Student: The target is a glycoside hydrolase from a Verrucomicrobiota bacterium: MKKNITRETNQQSAAGDQLLTSPVRFEFESATAKAVGVAGTFNEWDPSVAGMHPDGEGRWVRELILPPGTYEYRFVVDGEWADDPRAIESTENPFGGRNAVLKVAAPTCDR

The starting nanobody, numbered sequentially along its chain, is: QVQLVESGGGLVQTGGSLRLSCAASGRYFRIFSMGWFRQAPGKEREFVSSISALDGSTFYANSVKGRFTISRDNAKNTVYLQMNSLKAEDTAVYYCAADPRLTEPIISEEDVDYWGQGTQVTVSS

Co-folded model of the target and the binder:
């Protein structure tokens, strides 16, 4: 998908604000999960700071401000690591699963 | 690809102290519950202690409770076992153990996905 690549990015070139990052939205669908989190390279794979919020529709959501770069992540669902089934790009991990790959582009003026 | 490397073993007198370290290579240290097992000559490998990845809860075998303390330093990708009041019965090869489950404590060998090579601890009078 294009939410982190196709940006109607306003150039927010106010004085002193040289680099803008768009929020990244993580979503996980489960009607039965009691707790969901997202952990990855952006938080050193730390599951304890990873909580996501239920939106009342069987979805769990979290927005993070991430600098431009390439990140890897998985979900933590009721205390168990889980792949993102909707990941467009992923790589194998040493645990028999896959890390989702997320690329956050730098803001551009050619939107 | 997790590699576990133990260090800090050696010869120590009864009543003495020793601190074992286990350094984990790779970028996944935070996902692992970590633990220590030991194997004395002629015996099966037995659980010593573990620490949970999720909340830092610690678990100890009854034979070491009050004498050993497990801890982890996430900045150094290292888990430690502080062993105090050592006894001859603590003589063993000590193994670092890792498992990516978050809610299940490491308390037996079947909980362990990755093992270190081991470090010898010898307690003498």

Tutor: Every structure and outcome here is a computed prediction, not a laboratory measurement.

Student: Should Y28->V + F32->Y bind worse than the starting design?

Tutor: Yes, it is predicted to bind worse. In the binder's CDR1 loop, Y28 rests against target W45, P94 and F95 and hydrogen-bonds to N99, while binder F32 also meets target F95. The variant has no reliable placement. Valine lacks tyrosine's ring and hydroxyl, a plausible cost, but either substitution could be responsible.

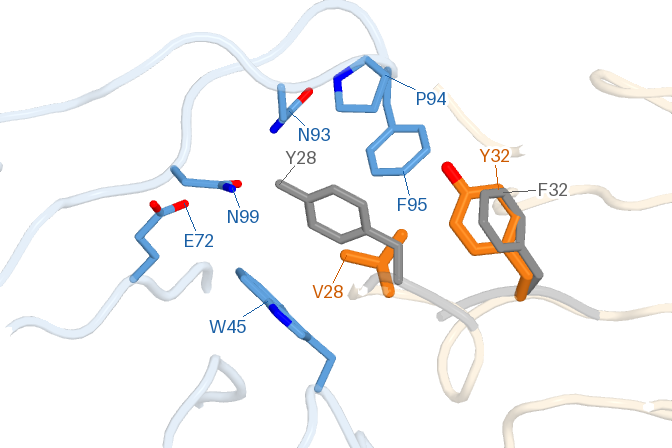
Y28->V + F32->Y overlaid on the earlier pose, with old side chains gray, new ones orange, and target residues including W45, P94, F95 and N99 blue. These views use one predicted model apiece and draw its polar contacts as dashes; the text follows the consensus of the predictions, so the two can differ.

Student: Would you keep L54->D + P100->Y + Y114->S or drop it?

Tutor: Drop it; predicted binding suffers. L54 in CDR2 grazes target P47 and S48. In CDR3, P100's backbone hydrogen-bonds to target W81, and Y114 bonds to the backbone of target P94 and leans on F95. The variant's pose is uncertain, and the three effects cannot be separated.

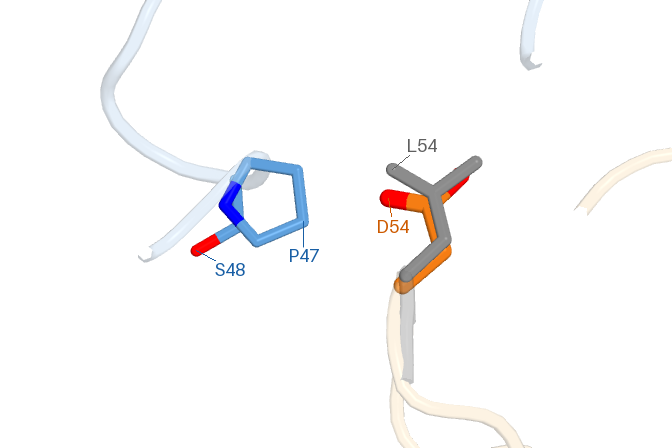
L54->D overlaid on the earlier pose, near target P47 and S48.

Student: After R27->N, does the binder attach better?

Tutor: No, it should attach less well. R27 in CDR1 forms a salt bridge with target E72, and with asparagine no convincing pose emerges. A shorter, neutral side chain probably cannot replace that charge pair.

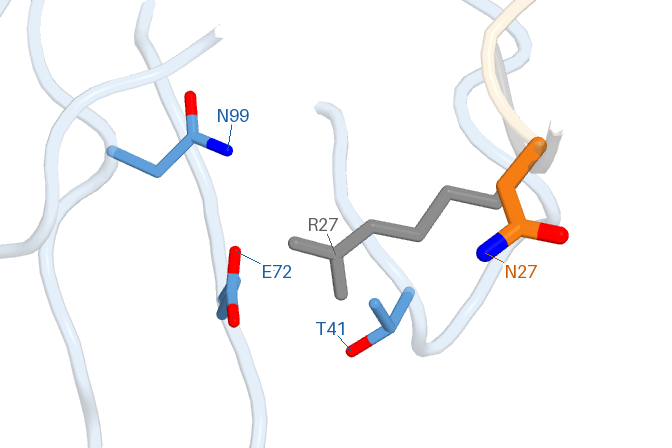
R27->N with target T41, E72 and N99.

Student: Would R27->G + L102->V disrupt binding?

Tutor: Yes, modelled binding weakens, and the pose is unresolved. Glycine cannot make the salt bridge, and valine may fall short of target P47, V76, G79 and W81, which L102 reaches from CDR3. This step isolates neither loss.

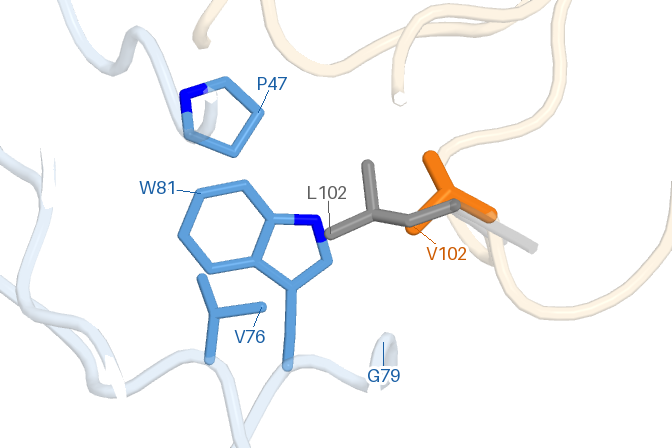
L102->V overlaid on the earlier pose, among target P47, V76, G79 and W81.

Student: Should I31->D bind worse than the incumbent, still our starting design?

Tutor: Yes, the prediction is worse. I31 in CDR1 nestles against target W45, W81 and F95, whereas the variant finds no dependable position. Burying a negative charge among those aromatic rings is likely costly.

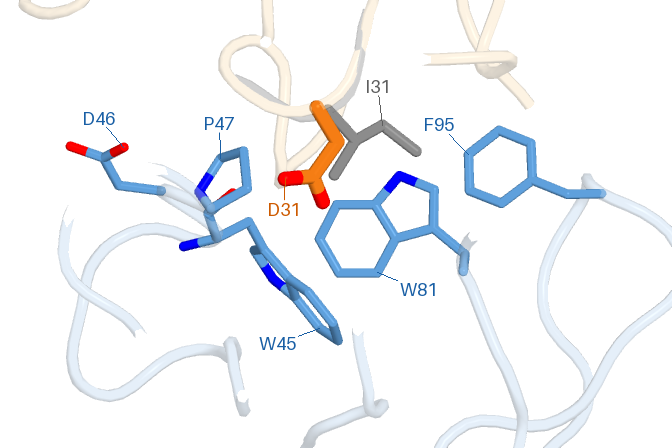
I31->D overlaid on the earlier pose, near target W45, W81 and F95.

Student: Do we keep or drop I31->P + D113->A?

Tutor: Drop it; expected binding falls, with no trustworthy pose. Proline might bend CDR1 away from the aromatic patch. Binder D113, in CDR3, has no stable target contact, though replacing it could matter indirectly.

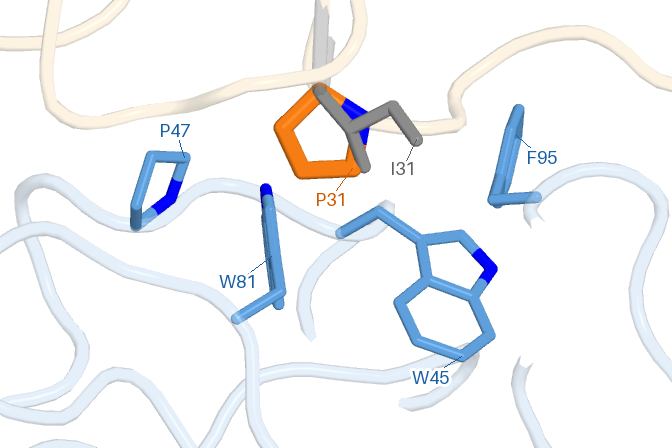
I31->P overlaid on the earlier pose, near target W45, P47, W81 and F95.

Student: Does the binder attach better after I31->V?

Tutor: Yes, it is predicted to attach better, and this becomes the incumbent. Valine touches target W45, W81 and F95 just as isoleucine does, so the contacts don't explain the gain. Perhaps a branched hydrophobic side chain one carbon smaller fits more comfortably.

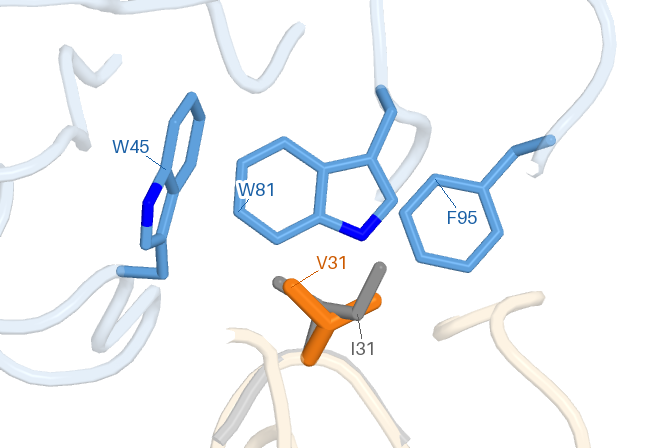
I31->V with target W45, W81 and F95.

Student: Would R30->Y + V31->Y + L102->T disrupt binding?

Tutor: Yes, severely in the prediction, which offers no reliable pose. R30 in CDR1 makes salt bridges with target E44 and D46, and tyrosine cannot. The ring at binder position 31 may crowd the aromatic patch, while threonine offers target P47 and W81 less hydrophobic surface than leucine. Any of these could contribute.

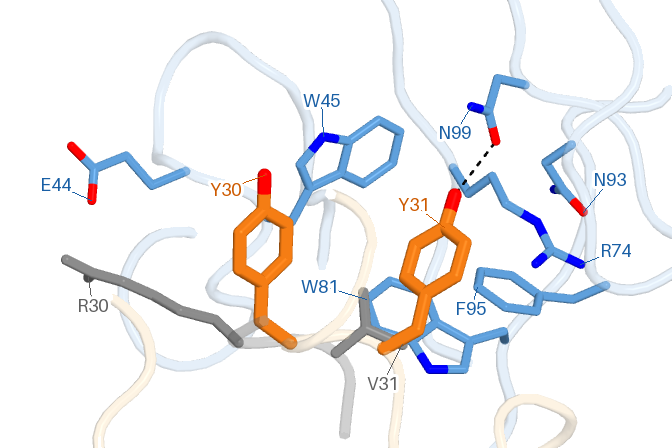
R30->Y + V31->Y with target residues including E44, W45, W81 and F95.

Student: Should S33->N + E104->T + V112->A bind worse than the incumbent?

Tutor: No, it should bind better by prediction, so all three carry forward. Position 33 in CDR1 and positions 104 and 112 in CDR3 make no lasting target contact before or after. Elsewhere, binder V31 gains a backbone hydrogen bond to target W81, and binder L54 settles against target P47. That suggests an effect on loop shape, though no single substitution can take the credit.

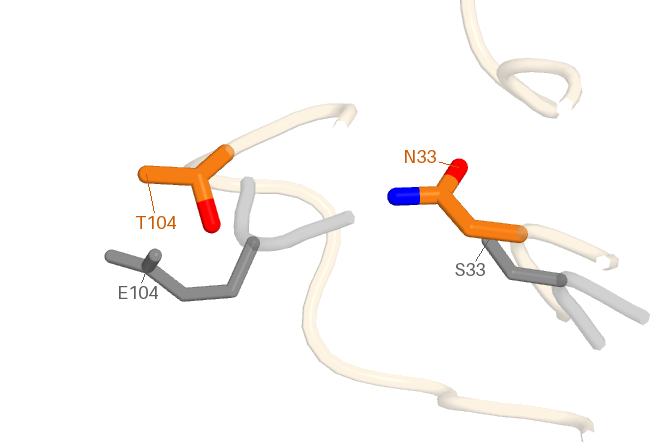
S33->N + E104->T, with no target residue near enough to draw.

Student: Would you keep Y28->L + R30->T?

Tutor: Drop it; computed binding suffers greatly, and the placement is unclear. Leucine cannot reproduce Y28's hydrogen bond to target N99, and threonine has no charge to pair with target E44 and D46. Either loss may matter, or both.

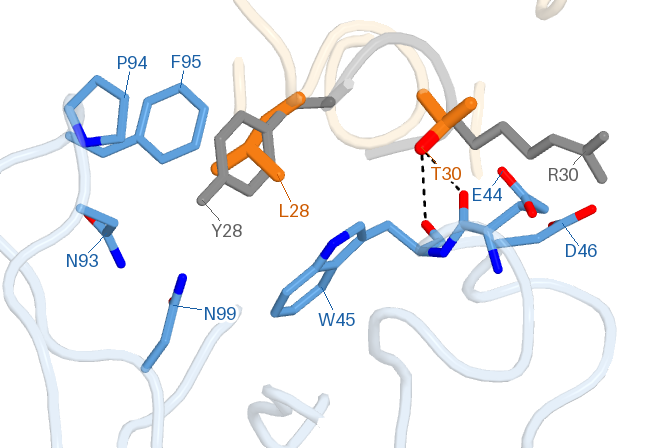
Y28->L + R30->T with target residues including E44, W45, D46 and N99.

Student: After M34->F + T103->K, does the binder attach better?

Tutor: Yes, modelled attachment improves, and both join the incumbent. T103 in CDR3 lies against target G79 and E80. Lysine keeps those contacts, adding a salt bridge to E80 and a backbone-to-backbone hydrogen bond with G79. The charge pair is a plausible cause, but binder position 34 in CDR1 may contribute too, despite having no steady target contact in either form.

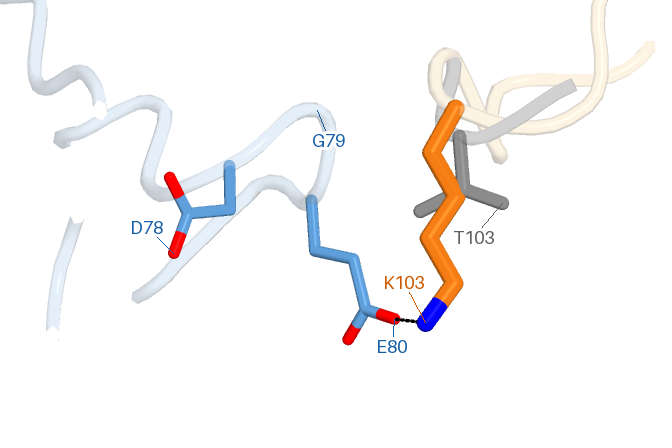
T103->K with target D78, G79 and E80.

Student: Would R27->F disrupt binding?

Tutor: Yes, predicted binding drops sharply. The salt bridge with target E72 disappears, and phenylalanine only brushes target W45. Together with the asparagine step, this suggests the position needs a long, positive side chain, and bulk alone won't do.

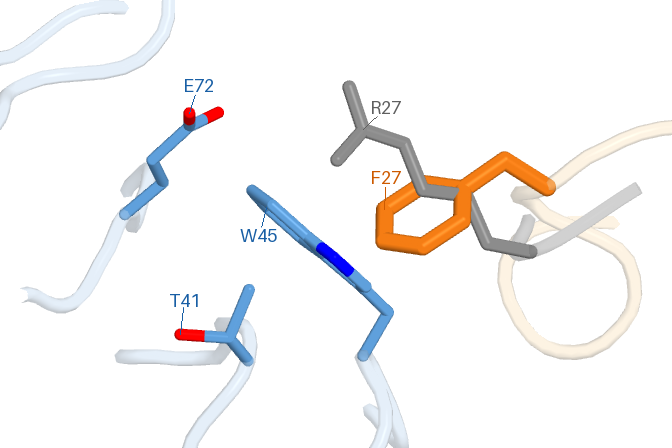
R27->F with target T41, W45 and E72.

Student: Should L54->V bind worse than the incumbent?

Tutor: Yes, it is predicted to be far worse. Leucine rests on target P47, and valine touches both P47 and G79. The contacts don't account for so large a loss.

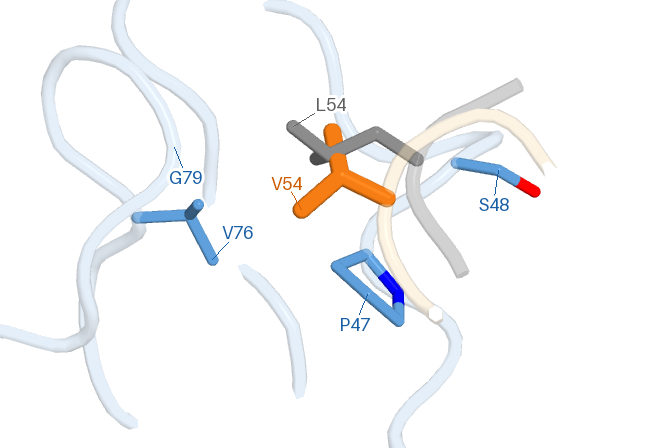
L54->V with target P47, S48, V76 and G79.

Student: Keep or drop Y28->W + V31->W?

Tutor: Drop it; modelled binding is much weaker. Binder W28 retains only target P94, losing W45, F95 and the bond to N99. Binder W31 keeps valine's contacts and adds target R74 and N93, while binder R30 now meets target W45. The two large rings may compete for room, and the added contacts evidently don't compensate.

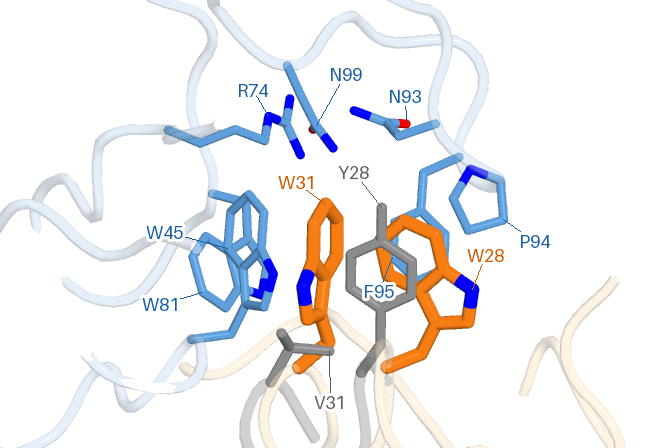
Y28->W + V31->W with target residues including W45, R74, W81, P94 and F95.

Student: Does A53->V make the binder attach better?

Tutor: No, it is expected to attach less well. A53 in CDR2 skims target D46, P47 and S48, while valine presses on P47. The extra bulk might nudge neighbouring loops, but the contacts give no clear reason.

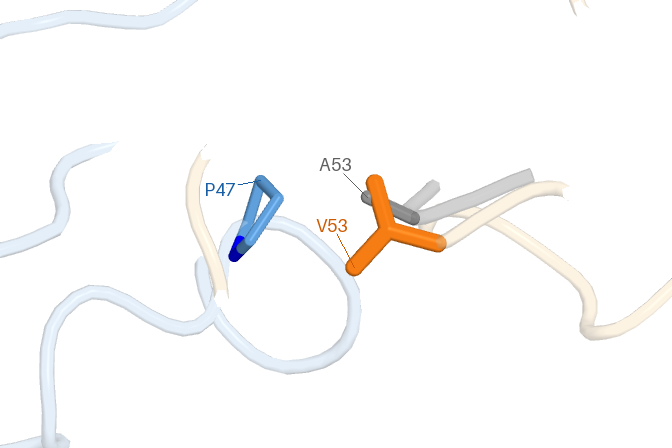
A53->V with target P47.

Student: Would V31->I + N33->S + K103->P disrupt binding?

Tutor: Yes, the predicted loss is large, with no settled pose. This step reverses two retained substitutions, including the valine that helps by itself against the aromatic patch. Proline also removes the charge facing target E80 and restricts the backbone beside target G79. Their individual shares are unknown.

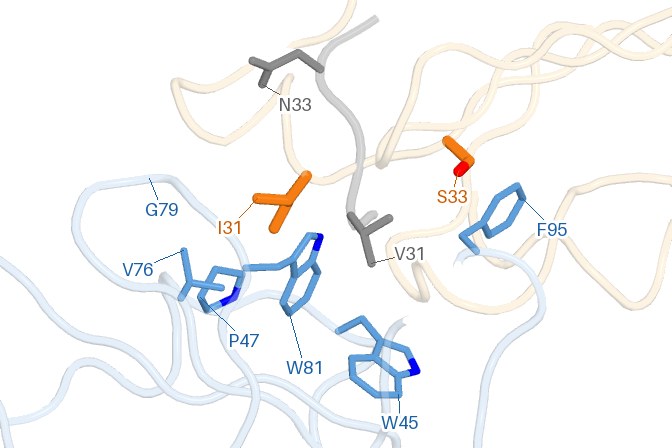
V31->I + N33->S with target residues including W45, P47, W81 and F95.

Student: Should R27->L + Y28->F + P100->G bind worse than the incumbent?

Tutor: Yes, far worse in the prediction, and it cannot be placed reliably. Leucine cannot form the salt bridge with target E72, and phenylalanine lacks the hydroxyl for target N99. Binder P100 only grazes target W81 in the incumbent, but glycine could loosen CDR3. The step doesn't distinguish these explanations.

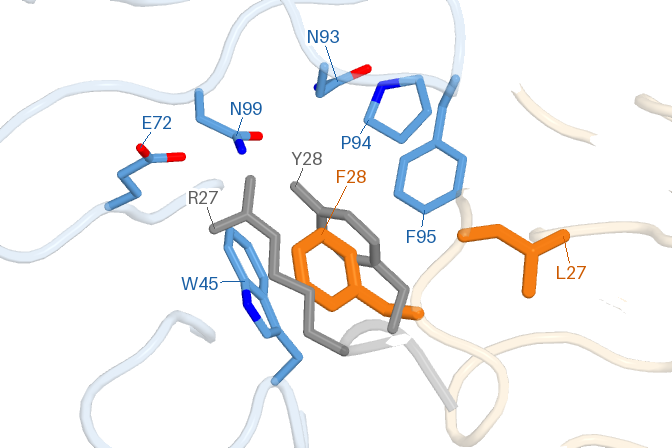
R27->L + Y28->F with target residues including W45, E72, F95 and N99.

Student: Which design is best overall?

Tutor: The one carrying I31->V + S33->N + M34->F + T103->K + E104->T + V112->A. It is predicted to bind far better than the start, with a confidently modelled interface: QVQLVESGGGLVQTGGSLRLSCAASGRYFRVFNFGWFRQAPGKEREFVSSISALDGSTFYANSVKGRFTISRDNAKNTVYLQMNSLKAEDTAVYYCAADPRLKTPIISEEDADYWGQGTQVTVSS

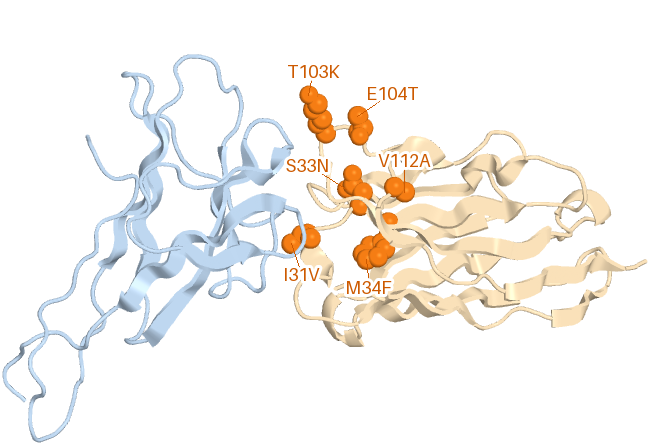
The final complex, with the target pale blue, the binder pale orange, and side chains that differ from the start as orange spheres.

Student: What does this target want from a binder?

Tutor: The predictions favor a closely fitted hydrophobic centre with positive charges around it. On the target's aromatic patch of W45, W81 and F95, they prefer compact valine at binder position 31, alongside Y28, which also bonds to target N99. Binder F32 and Y114 cover target F95, and binder leucines 54 and 102 meet target P47, with L102 also reaching target G79 and W81.

Around that centre, binder R27 pairs with target E72, binder R30 with target E44 and D46, and binder K103 with target E80. Single substitutions support the choices at binder positions 27, 31, 53 and 54; the rest depend on contacts and combined steps.

The predictions argue against removing those positive charges, putting aspartate at 31, shortening L54 to valine or enlarging A53 to valine. Proline or large rings at 31 and replacements for Y28 also fare poorly, though they appear only in combinations.